# Fitting a minibinder to the strand edge and loops of FabZ

An exposed β-strand offers backbone hydrogen bonds to a partner strand, but the partner must also suit the side chains around it. On the 3-hydroxyacyl-[acyl-carrier-protein] dehydratase FabZ from Rhodospirillum rubrum, such an edge lay beside a partly nonpolar helix and loops that mixed aromatic and charged residues. The problem for a 93-residue minibinder was to cover the nonpolar surface without stranding polar groups.

Target sequence: MQADPQENQVRTTVDIARIIDMIPHRYPFLMVDKLIDMVRGESAIGIKNVTINEPFFQGHFPNRPVMPGVLIVEAMAQTAAVLVVETLGVRAEGKIVYFMIVENARFRKPVIPGDQLRLHVAKERHRGNVWKFRGVAKVDEVVVAEATFAAMIMDEEPQP

Starting binder sequence: DFDFYGYTFNMRIDPFYEDGELIFRVDITLENEEEESTISAEFSPKDFGGEPTLLIFVKDNNGRDWVLIINIARDDKGKLKSLSVLLFPDPSR

The two are predicted to dock like this:
């Protein structure tokens, strides 16, 4: 296999079995099916296949299934959490990832059954144990939602 | 059927202690050019009663009804590992 001229930009895929090992989210709140094009410490693309069988369509809305915008943000946050765990490697063991702030989230187009969400997440800079991310969700290259969000990476629950 | 289109969403979750109990305060703002809705709530891990999901029914500053769906994930020892807060319009309104 011939080396890529940009050999320090290794792009990897993270399948669902790995995601389940890396973050604690489970059905029905685990939103991400896999990650593609992950560059350690920098960025990743989460994949969410939106199907008619999603539990949240029962109430949102009967006869007009639309994925709630706040769940798109949640899916971007879970994508970022996997990126954090992969970036930290063994240092991620025992750590908690809290997403404490969502800034300027915009919901531009409805997401419906049959859509595949591509959840672009890029790490901006971090300060101490606070990590900041830019998220852009797309369907067929069209931006459907975007947000900036911050996570705190902690060894234990918040203490007095 | 409020669907968030055309609004800007902001959320902040602040942990603090009150009488030795961990409390999370959630502050949410939804705004566009015409209006601003603010939603605030507090909850404790104790409020879950062993369940992974907590529902909080609230009114915003304009009297509109909302539900907050709070989800937690715990490790094998019951230690809190993640927290998510989701906002939805109350379907009965």
């Amino acid at each position: 296999m011939q080396a890529d001229p940009q050999e320090n930009q290794v792009r990897t895929t993270v399948d669902i079995a790995r995601i389940i090992d890396m973050i604690p989210h489970r059905y029905p709140f685990l939103m991400v099916d896999k990650l593609i094009d992950m560059v350690r410490g920098e960025s990743a693309i989460g994949i969410k296949n939106v199907t008619i069988n999603e539990p949240f369509f029962q109430g949102h809305f009967p006869n007009r299934p639309v994925m709630p915008g706040v769940l798109i943000v949640e899916a971007m946050a879970q994508t970022a959490a996997v990126l954090v765990v992969e970036t930290l490697g063994v240092r991620a063991e025992g750590k908690i990832v809290y997403f404490m702030i969502v800034e300027n989230a915009r919901f531009r187009k409805p997401v419906i059954p049959g859509d595949q969400l591509r959840l672009h997440v890029a790490k901006e800079r971090h300060r101490g144990n606070v990590w900041k991310f830019r998220g852009v969700a797309k369907v067929d290259e069209v931006v459907v939602a975007e947000a900036t969000f911050a996570a705190m990476i902690m060894d234990e629950e918040p203490q007095p | 059927d409020f669907d968030f289109y055309g609004y800007t969403f902001n959320m902040r979750i602040d942990p603090f202690y009150e009488d030795g109990e961990l409390i999370f305060r959630v502050d949410i703002t939804l705004e566009n050019e015409e209006e601003e809705s603010t939603i605030s709530a507090e909850f404790s891990p104790k409020d879950f009663g062993g369940e992974p999901t907590l529902l909080i029914f609230v009114k915003d500053n304009n009297g509109r009804d909302w539900v907050l769906i709070i989800n937690i994930a715990r490790d094998d020892k019951g230690k809190l590992k993640s927290l998510s807060v989701l906002l939805f319009p109350d379907p009965s309104r």

All structures and binding outcomes here were predicted, with no experimental measurement behind them.

In the starting model, binder strand 1 paired with the target edge through backbone hydrogen bonds from Phe9, Met11 and Ile13. Binder Leu86 and Phe88, on strand 6, rested against the target helix around Leu71. Strand 5 faced target Pro24 and Phe29, while the binder loop following it met the target's C-terminal tail. Each variant was compared with the reference, the best design up to that point, which was initially the starting sequence.

## The strand edge and flanking contacts

The binder mutation Tyr5Trp gave a variant that was far inferior by the score. Tyr5, in the N-terminal loop, had lain against target Arg108. With tryptophan, the binder could not be placed reliably on the target, so no new contacts were available to explain the loss.

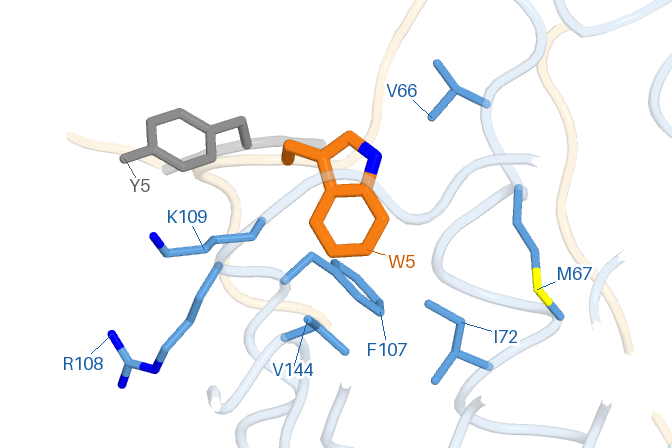
Tyr5Trp, with the old side chain in gray, the new one in orange and target residues, including Phe107, Arg108 and Lys109, in blue. Dashes in these pictures mark polar contacts in a single prediction; the discussion ignores those that don't recur across predictions.

Ala73Val, on strand 5, left predicted binding essentially unchanged and was not kept. Alanine and valine both touched target Pro24, so the added methyl groups reached no new partner.

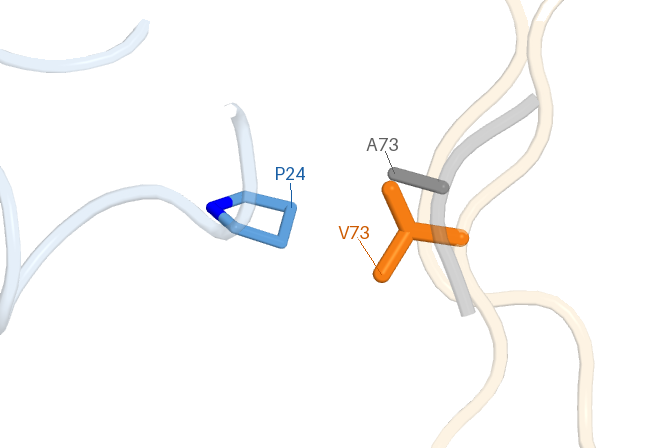
Ala73Val beside target Pro24.

Lys79His was level with the reference by the score. In the loop before strand 6, the lysine had hydrogen-bonded to the backbone of target Asp155 and leaned on Glu156, whereas histidine only grazed target Glu157. Those tail contacts seemed either inexpensive to lose or easy to offset, and Lys79 stayed.

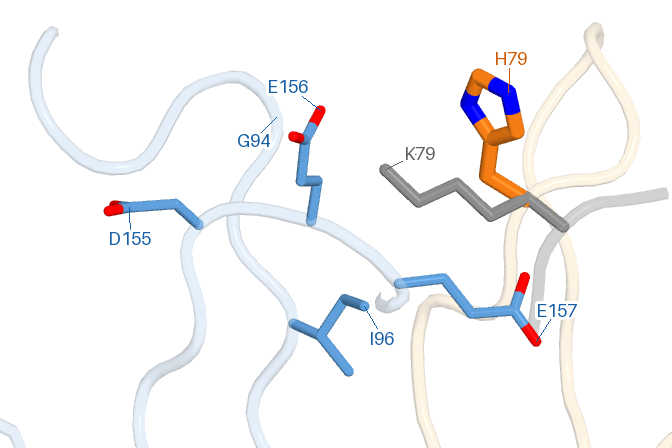
Lys79His near target Asp155, Glu156 and Glu157.

With Asn10Phe, the binder was predicted to bind much more weakly. Asn10, within the pairing strand, had hydrogen-bonded to the backbone of target Asn104. A phenyl ring cannot supply that bond, which may have mattered, but the variant yielded no dependable model of the complex in which to check.

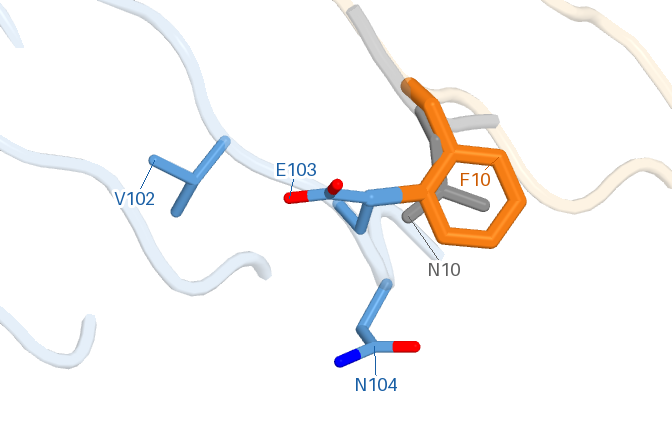
Asn10Phe alongside target Val102, Glu103 and Asn104.

Thr8Tyr, on the same strand, was inferior by the score. Tyrosine kept threonine's contacts with target Asn104 and Arg106 and added a hydrogen bond to Arg106. Among other shifts, however, binder Arg12 left target Ile101 and binder Lys79 lost its bond to target Asp155. Accommodating the ring may have cost more than the new bond returned.

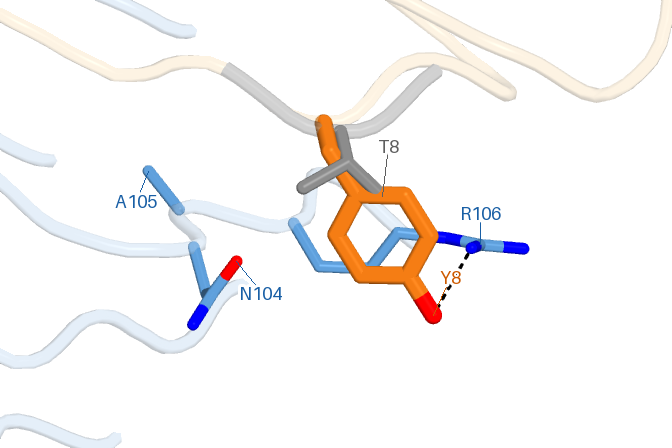
Thr8Tyr with target Asn104, Ala105 and Arg106.

## The entry to strand 6 and the amino terminus

Lys81Arg made no appreciable difference to predicted binding and was set aside. On strand 6, Lys81 had hydrogen-bonded to the backbone of target Lys95. Arginine preserved that bond and also engaged target Pro24, Gly94 and Val97, but binder Lys79 and Leu80 gave up contacts with the target tail. The gains and losses may have cancelled.

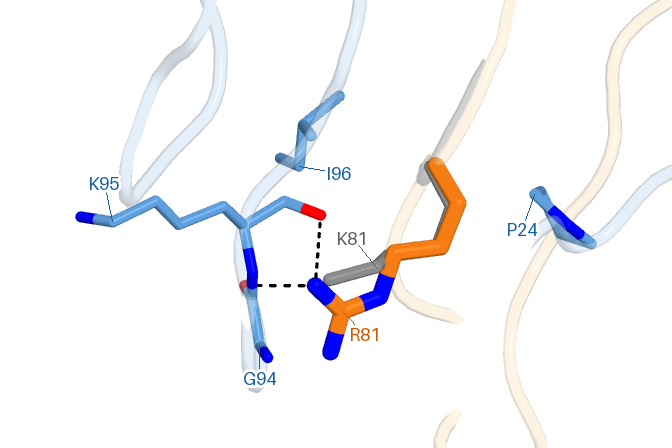
Lys81Arg among target Pro24, Gly94, Lys95 and Ile96.

The Lys79Arg variant was about equal to the reference by the score and did not replace it. Although still positively charged, the side chain left target Asp155 and Glu156 and merely brushed Glu157. Far away, binder Asp1 gained a salt bridge with target Arg64. As with histidine, the lysine's particular contacts appeared dispensable.

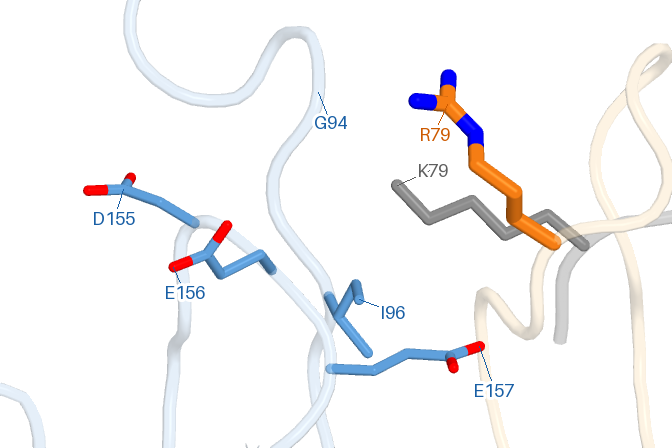
Lys79Arg near target Asp155, Glu156 and Glu157.

Asp1Leu was predicted to bind about as tightly as the reference, so aspartate remained. Both side chains lay against target Phe61. Leucine would ordinarily suit an aromatic neighbour better, but a chain end may be too mobile and exposed to profit.

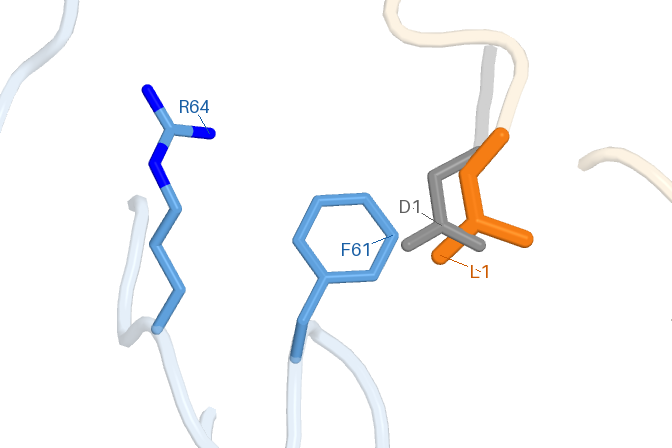
Asp1Leu beside target Phe61 and Arg64.

Lys81Tyr weakened predicted binding. The ring spread over target Ile23, Pro24, His25 and Val97, but the bond to the target Lys95 backbone disappeared, as did a backbone bond between binder Phe9 and target Asn104. Since lysine and arginine both reached Lys95, a long, flexible hydrogen-bond donor probably suited this position better than a ring.

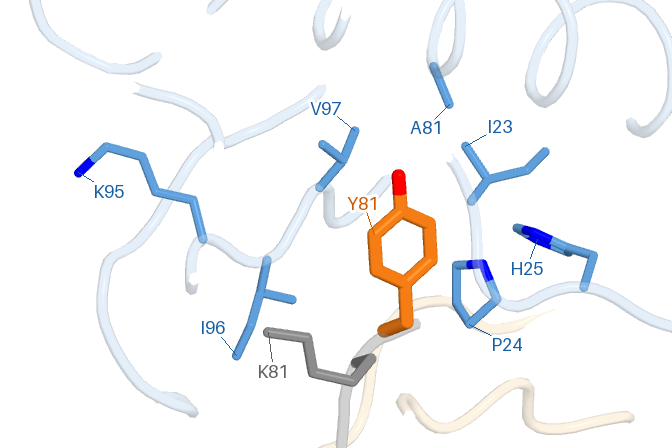
Lys81Tyr with target Ile23, Pro24, His25, Lys95 and Val97.

## Strand 5 and target Phe29

The Asn71Tyr variant was predicted to bind more tightly and became the reference. Asparagine had contacted target Phe29. Tyrosine kept that contact, extended to target His25 and hydrogen-bonded to the backbone of target Arg26. Binder Ser84 also gained a bond to target Glu74, although binder Leu83 parted from target Tyr98. A ring tipped with a hydroxyl plausibly suited a loop offering both aromatic surfaces and polar backbone groups.

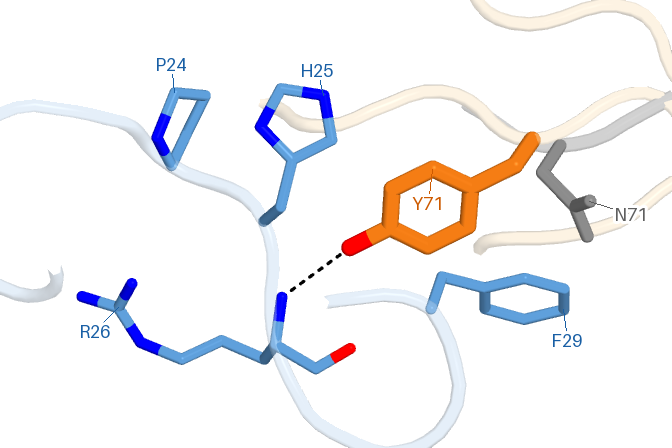
Asn71Tyr facing target Pro24, His25, Arg26 and Phe29.

Ile69Leu was slightly superior by the score and was carried forward with Tyr71. Both isomers met target Phe29 from strand 5, and binder Leu83 regained its contact with target Tyr98. Moving the side-chain branch outward may have eased the fit while conserving size and nonpolar character.

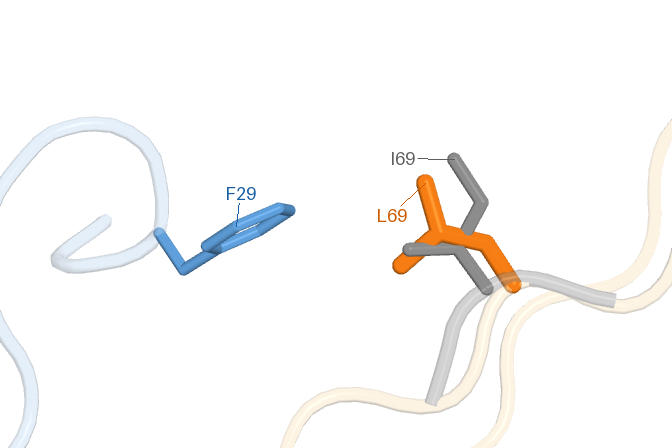
Ile69Leu beside target Phe29.

## The N-terminal loop and the far end of strand 1

Asp3Gln had little effect on predicted binding and was not retained. Asp3 had touched target Phe61 and formed a salt bridge with target Arg64, of which glutamine kept only the Phe61 contact. Exposed ion pairs compete with water, which could explain why this one was expendable.

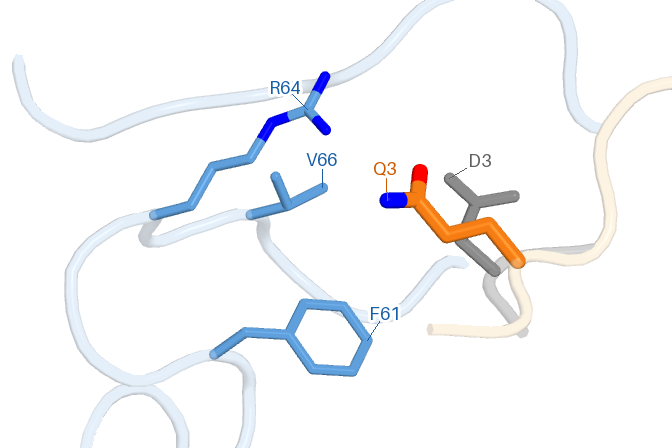
Asp3Gln near target Phe61, Arg64 and Val66.

Tyr5Trp, now made alongside Leu69 and Tyr71, was comparable to the reference by the score. Here tyrosine had covered target Phe107 through Pro110 and bonded to the Lys109 backbone. Tryptophan retained only Arg108, but binder Phe2 picked up target Phe107 and Lys109, perhaps in compensation. Tyr5 stayed. The contrast with the earlier large loss showed that a mutation's predicted effect could depend on its background, although the contacts did not reveal why.

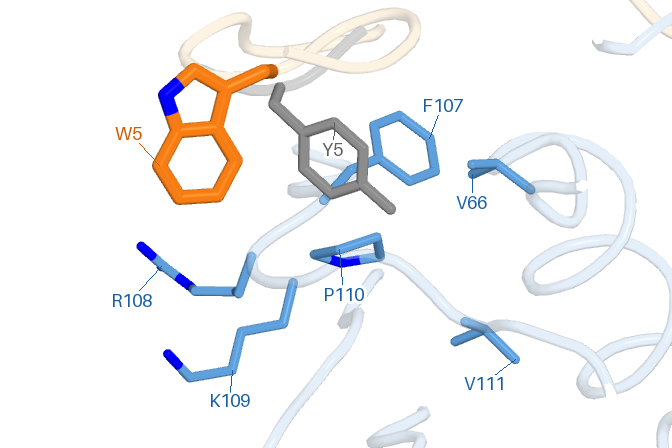
Tyr5Trp with target Phe107, Arg108, Lys109 and Pro110.

Tyr17Ile brought no clear change in predicted binding and was not adopted. From the far end of strand 1, isoleucine still rested on target Gln159 and Pro160 but lacked tyrosine's hydrogen bond to Gln159. A bond to the probably flexible tip of the target chain seemed to contribute little.

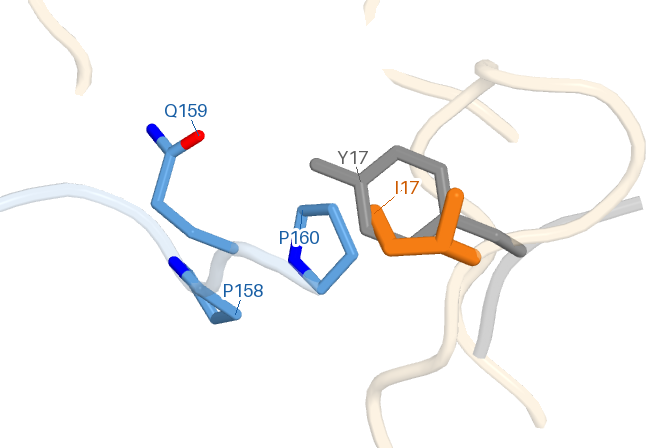
Tyr17Ile beside target Pro158, Gln159 and Pro160.

## Strand 6 and the approach to strand 1

Ser82Tyr was neither superior nor inferior by the score, leaving the reference as it was. The small serine on strand 6 had only skimmed the target, whereas tyrosine settled against target His25 and Phe99. Meanwhile binder Tyr71 lost its bond to target Arg26 and binder Leu86 left target Val70, so the ring may simply have traded some contacts for others.

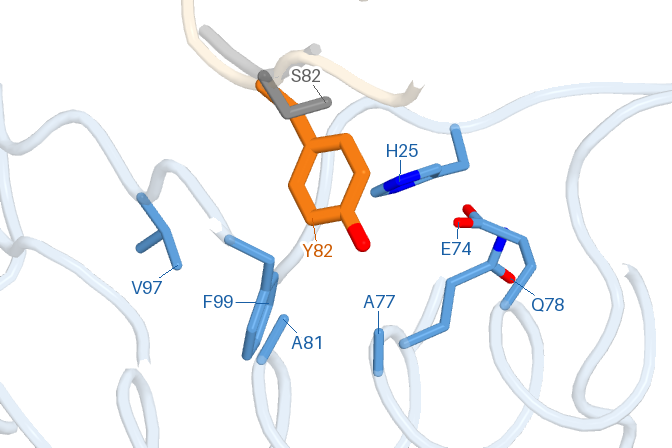
Ser82Tyr among target His25, Glu74, Gln78, Val97 and Phe99.

Predicted binding held steady with Tyr7Leu, which was not kept. In the loop leading into strand 1, both side chains made only glancing contact with target Ala105, Arg106 and Phe107. An aromatic ring was apparently unnecessary there.

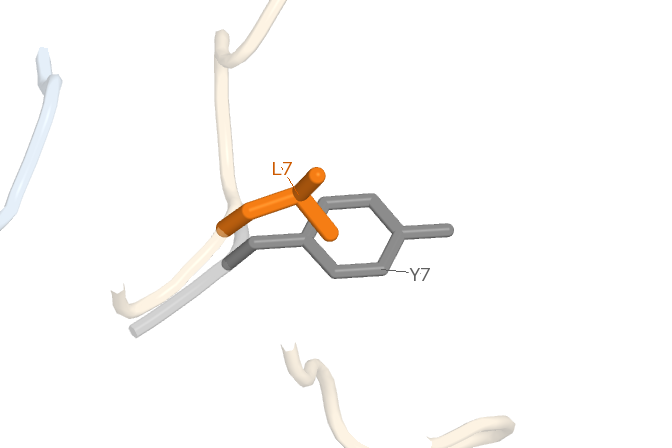
Tyr7Leu, with no target residue close enough to be drawn.

Tyr7Glu, at the same position, was predicted to bind more weakly. Glutamate also scarcely reached the target, but nearby binder Phe9 lost contact with target Val70 and Phe107. The Val70 contact had also vanished in neutral variants, making Phe107 the more suggestive loss. Because leucine was tolerated, position 7 may have needed nonpolar bulk to support the local binder structure.

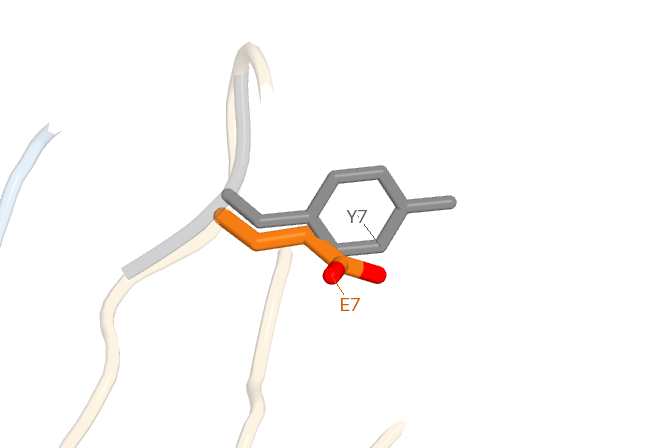
Tyr7Glu, shown without target residues because none lay near enough.

## Strand 5 and target Pro24

Ala73Phe was predicted to bind slightly more tightly and was added to the reference. Where alanine had touched only target Pro24, phenylalanine also reached His25, Arg26 and Phe29. Valine, in the earlier background, had gone no farther than alanine, suggesting that the ring's reach mattered. Binder Tyr71 lost its bond to target Arg26 and binder Pro15 left target Met100, which may have limited the gain.

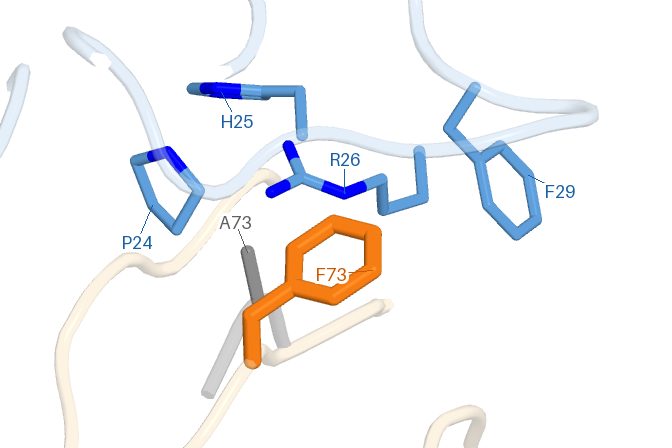
Ala73Phe facing target Pro24, His25, Arg26 and Phe29.

## The assembled interface

The best design overall combined Ile69Leu, Asn71Tyr and Ala73Phe, all on one face of strand 5. It was far superior to the starting design by the score, although its interface was predicted with only moderate confidence.

Final binder sequence: DFDFYGYTFNMRIDPFYEDGELIFRVDITLENEEEESTISAEFSPKDFGGEPTLLIFVKDNNGRDWVLLIYIFRDDKGKLKSLSVLLFPDPSR

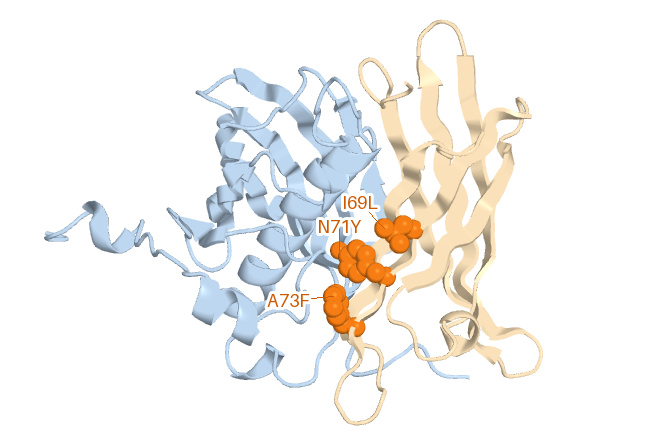
The whole final complex, with the target in pale blue, the binder in pale orange and the side chains changed by Ile69Leu, Asn71Tyr and Ala73Phe as orange spheres.

The predictions favored a binder that retained its inherited framework. Binder Phe9, Met11 and Ile13 paired with the target edge from Met100 to Ala105, assisted by the polar side chain of binder Asn10. Nonpolar binder residues Phe4, Phe9, Leu86 and Phe88 covered the region around target Val70, Leu71 and Phe107, though their importance was inferred from contacts and never tested by mutation.

The predicted gains came from covering the target loop between Pro24 and Phe29, with leucine at binder position 69, tyrosine at 71 and phenylalanine at 73. In the final model, Tyr71 still met target Phe29 but hydrogen-bonded to target Glu74 and Gln78, so the preference appeared to be for a ring with a polar tip, whichever partner that tip found.

Elsewhere on the binder, the predictions favored lysine or arginine at 81, tyrosine or leucine at 7, and the compact threonine at 8. They disfavored phenylalanine at 10, tyrosine at 8 or 81 and glutamate at 7, while tryptophan at 5 was neutral at best. The mutations tried at 1, 3, 17, 79 and 82 made little difference. Added aromatic bulk was favored only where strand 5 could lay it against the target loop.